# Tuning a nanobody against a Pseudomonas exonuclease

The target was an exonuclease from Pseudomonas: MVQNLIDKTGADEALLVFSDKVNWRKAVLPTYKHNRSKTVQPLLRSHLTAWAQETFPSISKPTLEGDDVCGILLTRARKFGEEIVVASIDKDFKTVPGHHYNFNTDTFFEVTEEEADYWHLYQTLMGDTTDGYSGCPGVGPVAAKRLLDKSPTWGTVVAAFDKAGLCEEEALVQARVARILRASDYDFKNQQVKLWTP

The starting nanobody, numbered sequentially like the target: QVQLQESGGGLVEAGGSLRLSCLGSGLTFRFLFNGWFRQAPGKEREFVASISWFGGGTNYADSVKGRFTISRDNAKNTVYLQMSSLKPEDTAVYYCAGLDTELNEVWGQGTQVTVSS

Predicted complex (target, then binder):
């Protein structure tokens, strides 16, 4: 599988990225991923992980999800003049600028910083009930796109929360947990997350 | 604690050559990316060249392409910047930097390169 991804993307090298067991988002919102059901694949996942780590270099970072490490690397590599492709099936990666490959849909796409910011605000409004963060009550996909297509700003998000009887601080909690980290969201010196601010 | 140390800077005539070295040391020394950056007086620090962990990917700023070559010697834990056809505009403090497998970003102290006309 990893060699097939290398062939499909035309990349010279591959790096495997894994999530840590501890998740920084639970300090921001304790219900984050609380409702995740267990799957049968824990043993199989451990076997596949051990095999992959023996074959290819890998990284994980304490308190970060794999998506966060990918987002940090994707946006930091540009500082080093490096172009990397994040290969992931996670649709939420449209909130991170850079080059992406979804190997489930066989789709290559590039996201600009402006597009990534738009989708970050969209995800803040929509939330993800399965992941334990609800977004803005009463705002569905059509309404979220309508609001943001008109004015893709934090003020638009706050106004939507206000209309739902929620304050900016509650909107900020949603925005923070919805944020896949970029290099700008990480303090490399102190090795810690910098919570997003509008 | 991982550290980077530059050497090889100095004064050189226009058209000349210099080789900068970046020696890595510390408990864990494996970088995903290594790069050279430079800062001229009164200007912001700018990217010069980079080399990937596996040594296969190199990138250069347009202003140095064809004149500068980045390379690495893993046995010596050293990254090199070979500079040729130097111009007065290349005068700057040159910094080595790296991003390691634990997301630590490490910078050297810098080495002065001065190109006289």
């Amino acid at each position: 599988m990893v060699q097939n991804l290398i062939d499909k993307t035309g990349a010279d090298e591959a790096l495997l990225v894994f999530s840590d067991k501890v998740n920084w988002r639970k300090a921001v919102l304790p219900t984050y991923k609380h409702n995740r059901s267990k799957t049968v694949q824990p043993l199989l996942r451990s076997h596949l992980t051990a095999w992959a780590q023996e074959t290819f270099p890998s990284i994980s970072k304490p308190t970060l999800e794999g998506d966060d490490v990918c987002g940090i690397l994707l946006t930091r590599a540009r500082k080093f003049g490096e172009e990397i492709v994040v290969a992931s099936i996670d649709k939420d990666f449209k909130t991170v600028p850079g080059h992406h490959y979804n190997f489930n849909t066989d789709t290559f796409f590039e996201v600009t910083e402006e597009e990534a910011d738009y989708w970050h605000l969209y995800q803040t409004l929509m939330g993800d009930t399965t992941d334990g963060y609800s977004g803005c009550p009463g705002v569905g996909p059509v309404a979220a796109k309508r609001l943001l297509d008109k004015s893709p700003t934090w003020g638009t998000v706050v106004a939507a929360f206000d209309k739902a009887g929620l304050c900016e601080e509650e909107a900020l909690v949603q925005a923070r947990v919805a944020r896949i980290l970029r290099a700008s969201d990480y303090d490399f010196k102190n090795q810690q997350v910098k919570l997003w601010t509008p | 604690q991982v550290q980077l140390q530059e050497s090889g800077g100095g004064l050189v005539e226009a058209g000349g050559s210099l080789r900068l070295s970046c020696l890595g040391s510390g408990l864990t020394f494996r970088f995903l990316f290594n790069g050279w950056f430079r800062q001229a007086p009164g200007k912001e620090r700018e990217f010069v060249a980079s080399i990937s962990w596996f040594g296969g990917g190199t990138n250069y700023a347009d202003s140095v392409k064809g004149r500068f070559t980045i390379s690495r010697d893993n046995a010596k834990n050293t990254v090199y910047l070979q500079m040729s056809s130097l111009k007065p505009e290349d005068t700057a403090v040159y910094y080595c930097a790296g991003l390691d497998t634990e997301l630590n970003e490490v910078w050297g102290q810098g080495t002065q390169v001065t190109v006289s006309s």

All structures and effects described here were predicted by computer, with nothing measured in a lab.

## Round 1

Changing the nanobody's phenylalanine 33 to leucine and glutamate 102 to lysine was expected to reduce affinity. Phe33 had nestled against the target's Ala77, Phe80, Glu82 and Ile84, a largely hydrophobic patch that leucine may fill less well. The backbone of Glu102 had hydrogen-bonded to target Lys61. The variant could not be placed reliably, so the starting nanobody remained the working design.

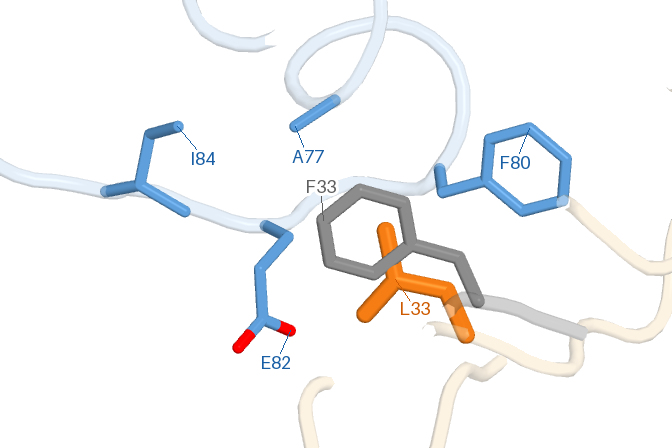
Phenylalanine 33 (gray) to leucine (orange), with target Ala77, Phe80, Glu82 and Ile84 in blue. These views use one predicted model apiece and draw its polar contacts as dashes; a bond that most other predictions lack is treated as absent in the text.

## Round 2

Asparagine 34 to arginine, leucine 99 to methionine and leucine 103 to tryptophan were expected to give a weaker binder, and were dropped. Leu99 had touched target Arg76, Phe80 and Phe188, while Leu103 sat among target Ile59, Lys61, Ile72, Leu73 and Tyr186. Tryptophan may be too bulky there, though no dependable complex emerged to show it.

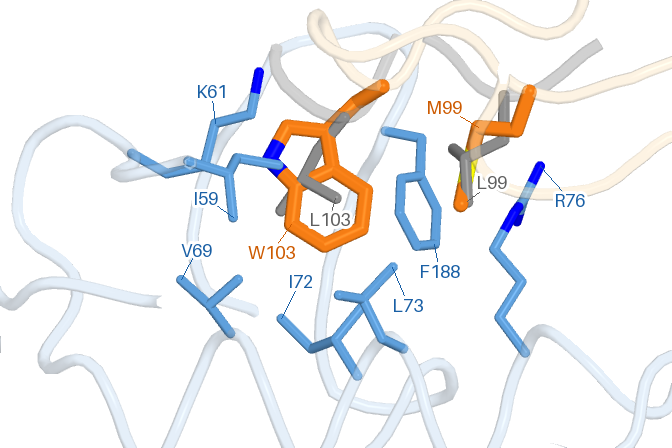
Leucine 103 to tryptophan and leucine 99 to methionine, near target Ile59, Ile72, Leu73 and Phe188.

## Round 3

Lower affinity was also expected from phenylalanine 33 to leucine, leucine 99 to valine and leucine 103 to arginine, so none was kept. The new contacts were uncertain, but the set shrank hydrophobic side chains beside target Phe80 and risked burying a charge near target Ile72 and Leu73.

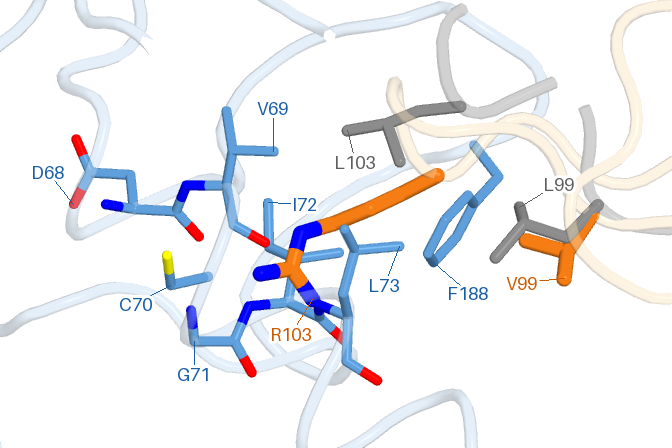
Leucine 103 to arginine and leucine 99 to valine, overlaid on the earlier pose near target Ile72, Leu73 and Phe188.

## Round 4

Glycine 35 to aspartate, serine 52 to tyrosine and glutamate 105 to tyrosine were expected to reduce affinity, leaving the working design unchanged. Ser52 had hydrogen-bonded to target Glu13, and Glu105 had formed salt bridges with target Arg76 and Lys79. The new arrangement was unresolved, but a neutral tyrosine cannot replace that charge pairing.

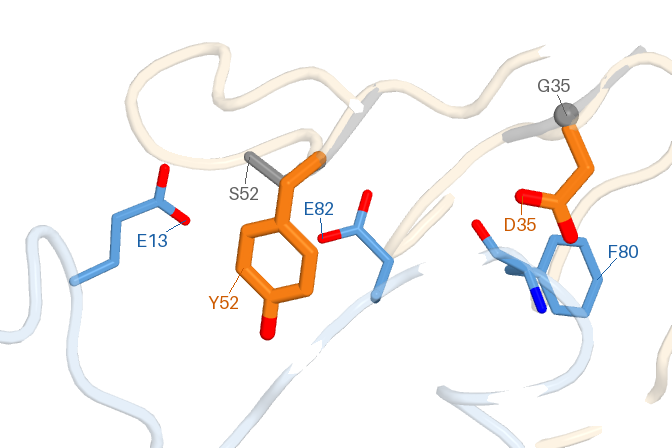
Serine 52 to tyrosine and glycine 35 to aspartate, overlaid on the earlier pose near target Glu13, Phe80 and Glu82.

## Round 5

With phenylalanine 33 to leucine and alanine 97 to threonine, the nanobody was expected to be a weaker binder and was set aside. Both original residues had rested against target Phe80. Losing an aromatic neighbor and gaining a polar one may suit that ring poorly, although the variant's placement was unclear.

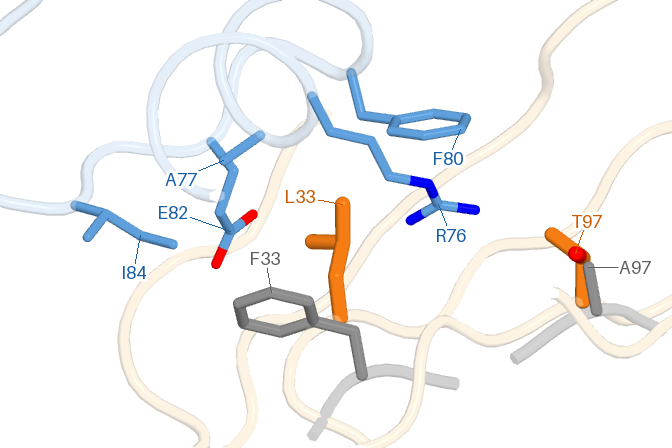
Phenylalanine 33 to leucine and alanine 97 to threonine, around target Ala77, Phe80 and Ile84.

## Round 6

Leucine 32 to glutamate, glycine 55 to arginine and asparagine 59 to glutamine lowered the expected affinity and were discarded. Leu32 had touched target Leu15, a poor partner for a charge. Asn59 had hydrogen-bonded to target Glu82 and the Gly81 backbone, which the longer glutamine might overshoot. Without a trustworthy structure, both explanations stayed tentative.

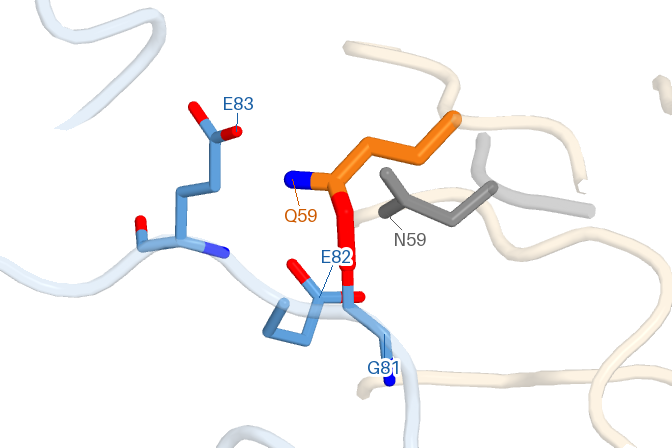
Asparagine 59 to glutamine, beside target Gly81, Glu82 and Glu83.

## Round 7

Pairing phenylalanine 33 to tyrosine with glutamate 105 to glutamine was expected to reduce affinity, and neither was retained. No clear binding geometry emerged. The added hydroxyl may have been unwelcome near target Ala77 and Ile84, and glutamine lacked the charge that had attracted target Arg76 and Lys79.

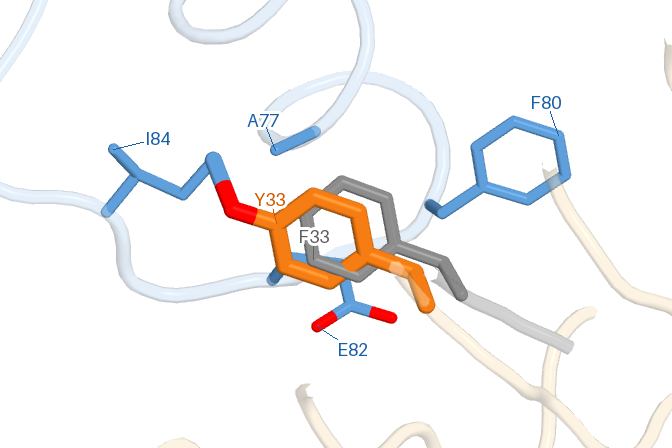
Phenylalanine 33 to tyrosine, with target Ala77, Phe80, Glu82 and Ile84.

## Round 8

Phenylalanine 33 to leucine with phenylalanine 54 to tryptophan was expected to make a weaker binder, so the working design stood. Phe54 had lain against target Glu13 and Pro57, but where the larger ring would settle was unclear. Every Leu33 variant had fared worse, casting suspicion on that mutation without isolating it.

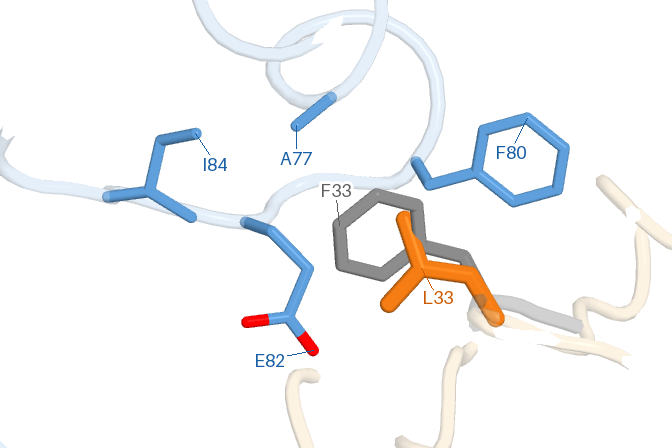
Phenylalanine 33 to leucine, facing target Ala77, Phe80, Glu82 and Ile84.

## Round 9

Affinity was expected to fall with serine 52 to glycine, leucine 99 to alanine and glutamate 102 to phenylalanine, and the set was dropped. Glycine removed the hydroxyl available to target Glu13, and alanine probably could not span target Phe80 and Phe188 as leucine had. The modelled complex was too uncertain to confirm this.

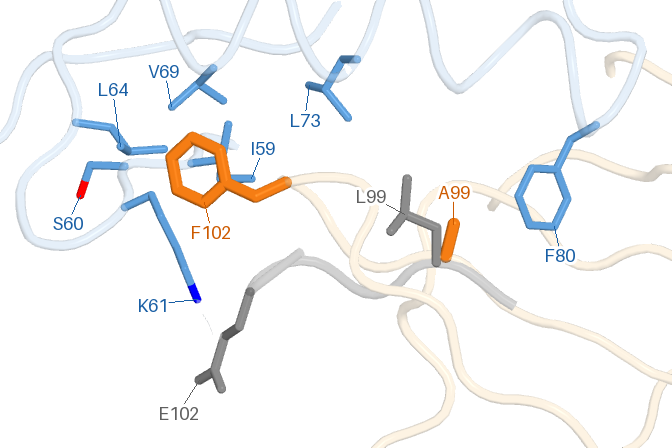
Glutamate 102 to phenylalanine and leucine 99 to alanine, superimposed on the earlier pose near target Ile59, Lys61 and Phe80.

## Round 10

Phenylalanine 33 to tyrosine, leucine 103 to valine and glutamate 105 to aspartate were expected to reduce affinity and went no further. Although the new contacts were unknown, reach may have mattered. Valine is shorter than the leucine that met target Ile72, and aspartate might fall short of target Arg76 and Lys79.

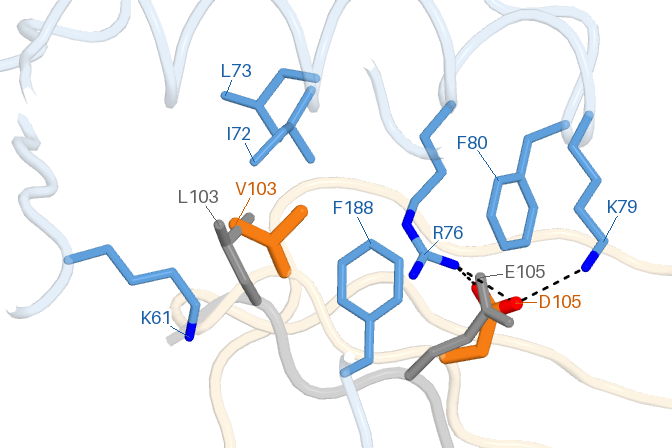
Leucine 103 to valine and glutamate 105 to aspartate, near target Ile72, Leu73, Arg76 and Lys79.

## Round 11

A variant carrying phenylalanine 33 to tryptophan and leucine 103 to valine was expected to be a weaker binder and was not kept. It found no convincing position on the target. Tryptophan could have crowded target Phe80, while valine could have left a gap beside target Ile59 and Ile72.

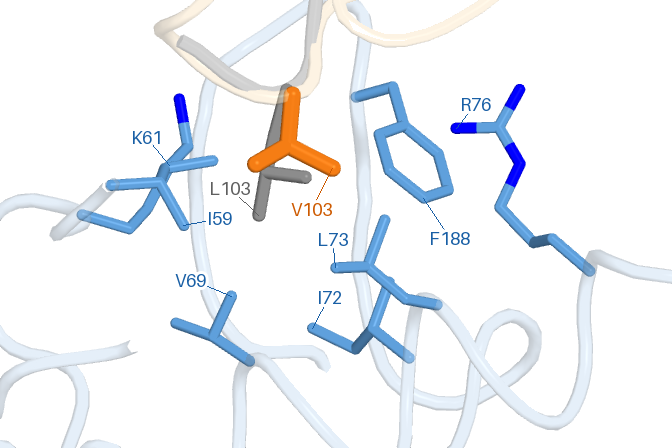
Leucine 103 to valine, among target Ile59, Lys61, Ile72 and Leu73.

## Round 12

Serine 50 to tyrosine and asparagine 104 to glutamine reduced the expected affinity, and both were discarded. Ser50 had hydrogen-bonded to target Glu82 and the Phe80 backbone, and Asn104 to target Gln191. Hydrogen bonds need precise spacing, which longer side chains may have upset, though their placement was unresolved.

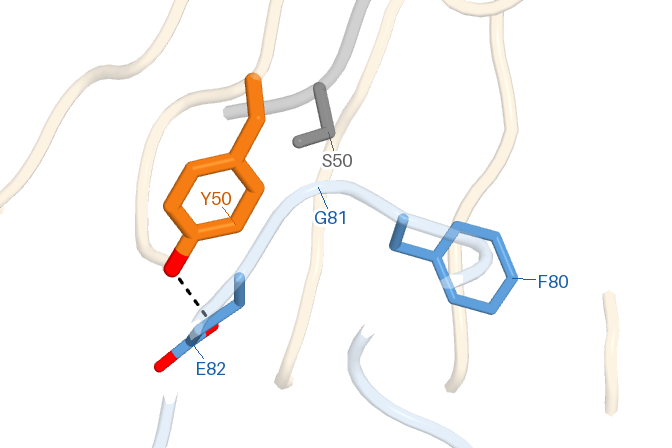
Serine 50 to tyrosine, beside target Phe80, Gly81 and Glu82.

## Round 13

Serine 50 to leucine plus glycine 98 to tryptophan was expected to yield a weaker binder, leaving the working design in place. Leucine had no hydroxyl to offer target Glu82. Gly98 had only grazed target Phe80, and tryptophan may not have fitted there, but no reliable structure was available to check.

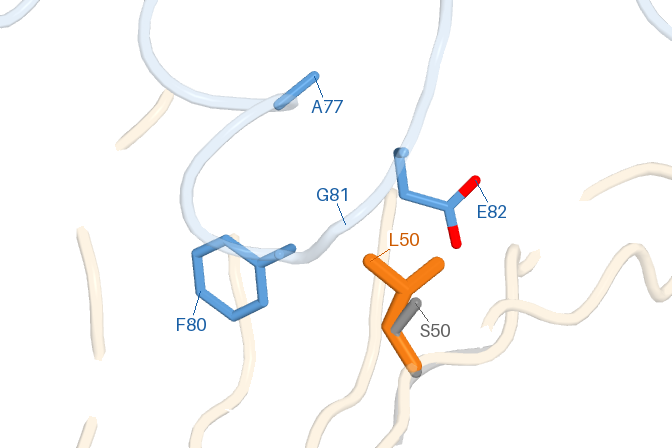
Serine 50 to leucine, overlaid on the earlier pose near target Phe80, Gly81 and Glu82.

## Round 14

Glycine 56 to glutamine, glycine 57 to glutamate and leucine 103 to glycine were expected to reduce affinity and were rejected. The binding geometry became uncertain. Glu57 may have been repelled by nearby target Glu13 and Glu82, and Gly103 left no side chain to meet target Ile59, Ile72 and Tyr186.

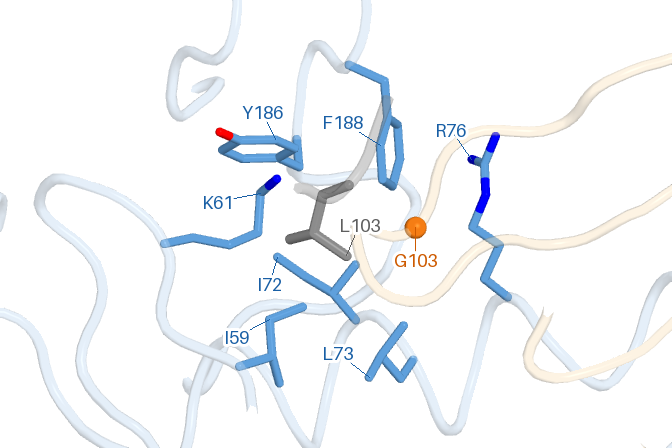
Leucine 103 to glycine, with target Ile59, Ile72, Leu73 and Tyr186.

## Round 15

Leucine 32 to isoleucine and glycine 35 to proline were expected to enhance affinity greatly, and both entered the working design. Ile32 kept the contact with target Leu15 and also reached target Leu73. Pro35 pressed against target Phe80, which glycine had only brushed.

A closer hydrophobic fit may explain the gain, though neither mutation was tested alone. It came despite some losses: Phe37 left target Lys79, Leu103 left target Leu73, and Ser50 lost its hydrogen bond to the target's Phe80 backbone.

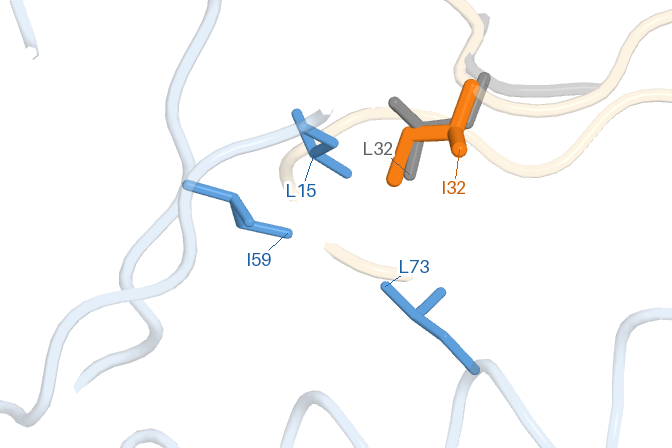
Leucine 32 to isoleucine, near target Leu15, Ile59 and Leu73.

## Round 16

Adding serine 52 to arginine and asparagine 104 to arginine was expected to make a stronger binder, which became the working design. Arg52 still lay against target Glu13, but traded serine's hydrogen bond there for salt bridges with target Asp12 and Glu82. Arg104 lost asparagine's hydrogen bond to target Gln191 and made little contact. A long, positive side chain reaching an acidic patch made Arg52 the likelier contributor, although the effects were not separated.

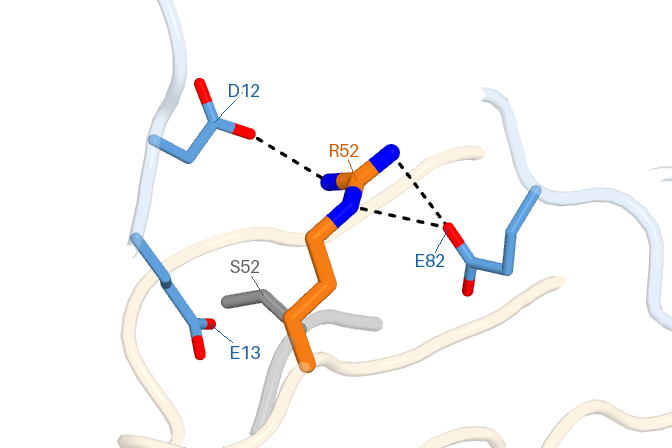
Serine 52 to arginine, with target Asp12, Glu13 and Glu82.

## Round 17

Proline 35 back to glycine, glycine 55 to serine and threonine 101 to tyrosine were together expected to enhance affinity, and all were kept. Where Gly55 had skimmed target Glu13, Ser55 hydrogen-bonded to it through both backbone and side chain. Thr101 had scarcely reached target Ile59, whereas Tyr101 leaned on target Leu15.

Gly35 gave up proline's contact with target Phe80, and Leu103 lost one with target Phe188. Meanwhile, the nanobody's Phe33, Phe37 and Phe47 picked up target Leu73, Lys79 and Phe80, respectively. The gains apparently outweighed the losses, and proline was dispensable in this combination.

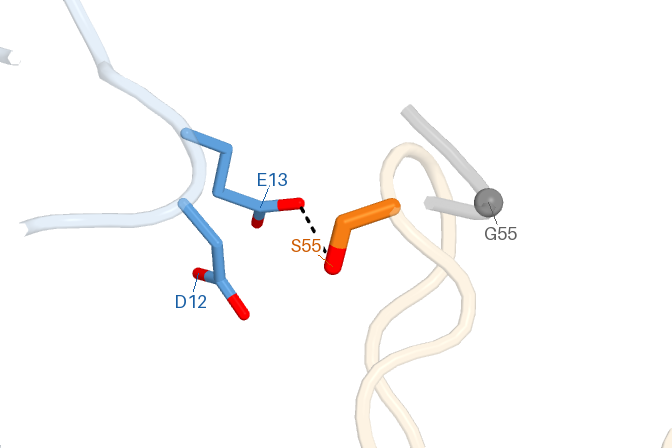
Glycine 55 to serine, beside target Asp12 and Glu13.

## What this target wants from a binder

The best design came from round 17 and was expected to be a far stronger binder than the start, with moderate confidence in its modelled interface. It carried the new residues Ile32, Arg52, Ser55, Tyr101 and Arg104.

Its sequence: QVQLQESGGGLVEAGGSLRLSCLGSGLTFRFIFNGWFRQAPGKEREFVASIRWFSGGTNYADSVKGRFTISRDNAKNTVYLQMSSLKPEDTAVYYCAGLDYELREVWGQGTQVTVSS

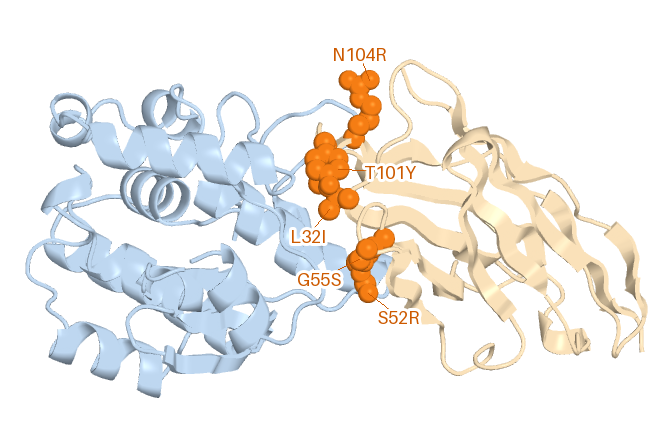
The final complex, with the target in pale blue, the nanobody in pale orange and side chains that differ from the start as orange spheres.

The predictions favored a hydrophobic center. The nanobody's Phe33, Phe37, Phe47 and Leu99 surrounded target Phe80, while Ile32 and Tyr101 covered target Leu15. Leu103 fitted among target Ile59, Ile72 and Tyr186.

Around that center, they favored complementary charges: Arg52 for target Asp12 and Glu82, and Glu105 for target Arg76 and Lys79. Compact polar residues supplied hydrogen bonds, Ser50 and Asn59 to target Glu82 and Ser55 to target Glu13.

The predictions argued against replacing the nanobody's Phe33, Ser50, Leu99, Leu103 or Glu105. Every variant that did so had lower expected affinity, even when the substitute was chemically similar. Because mutations always came in groups, that warning applies more firmly to the combinations than to any single position.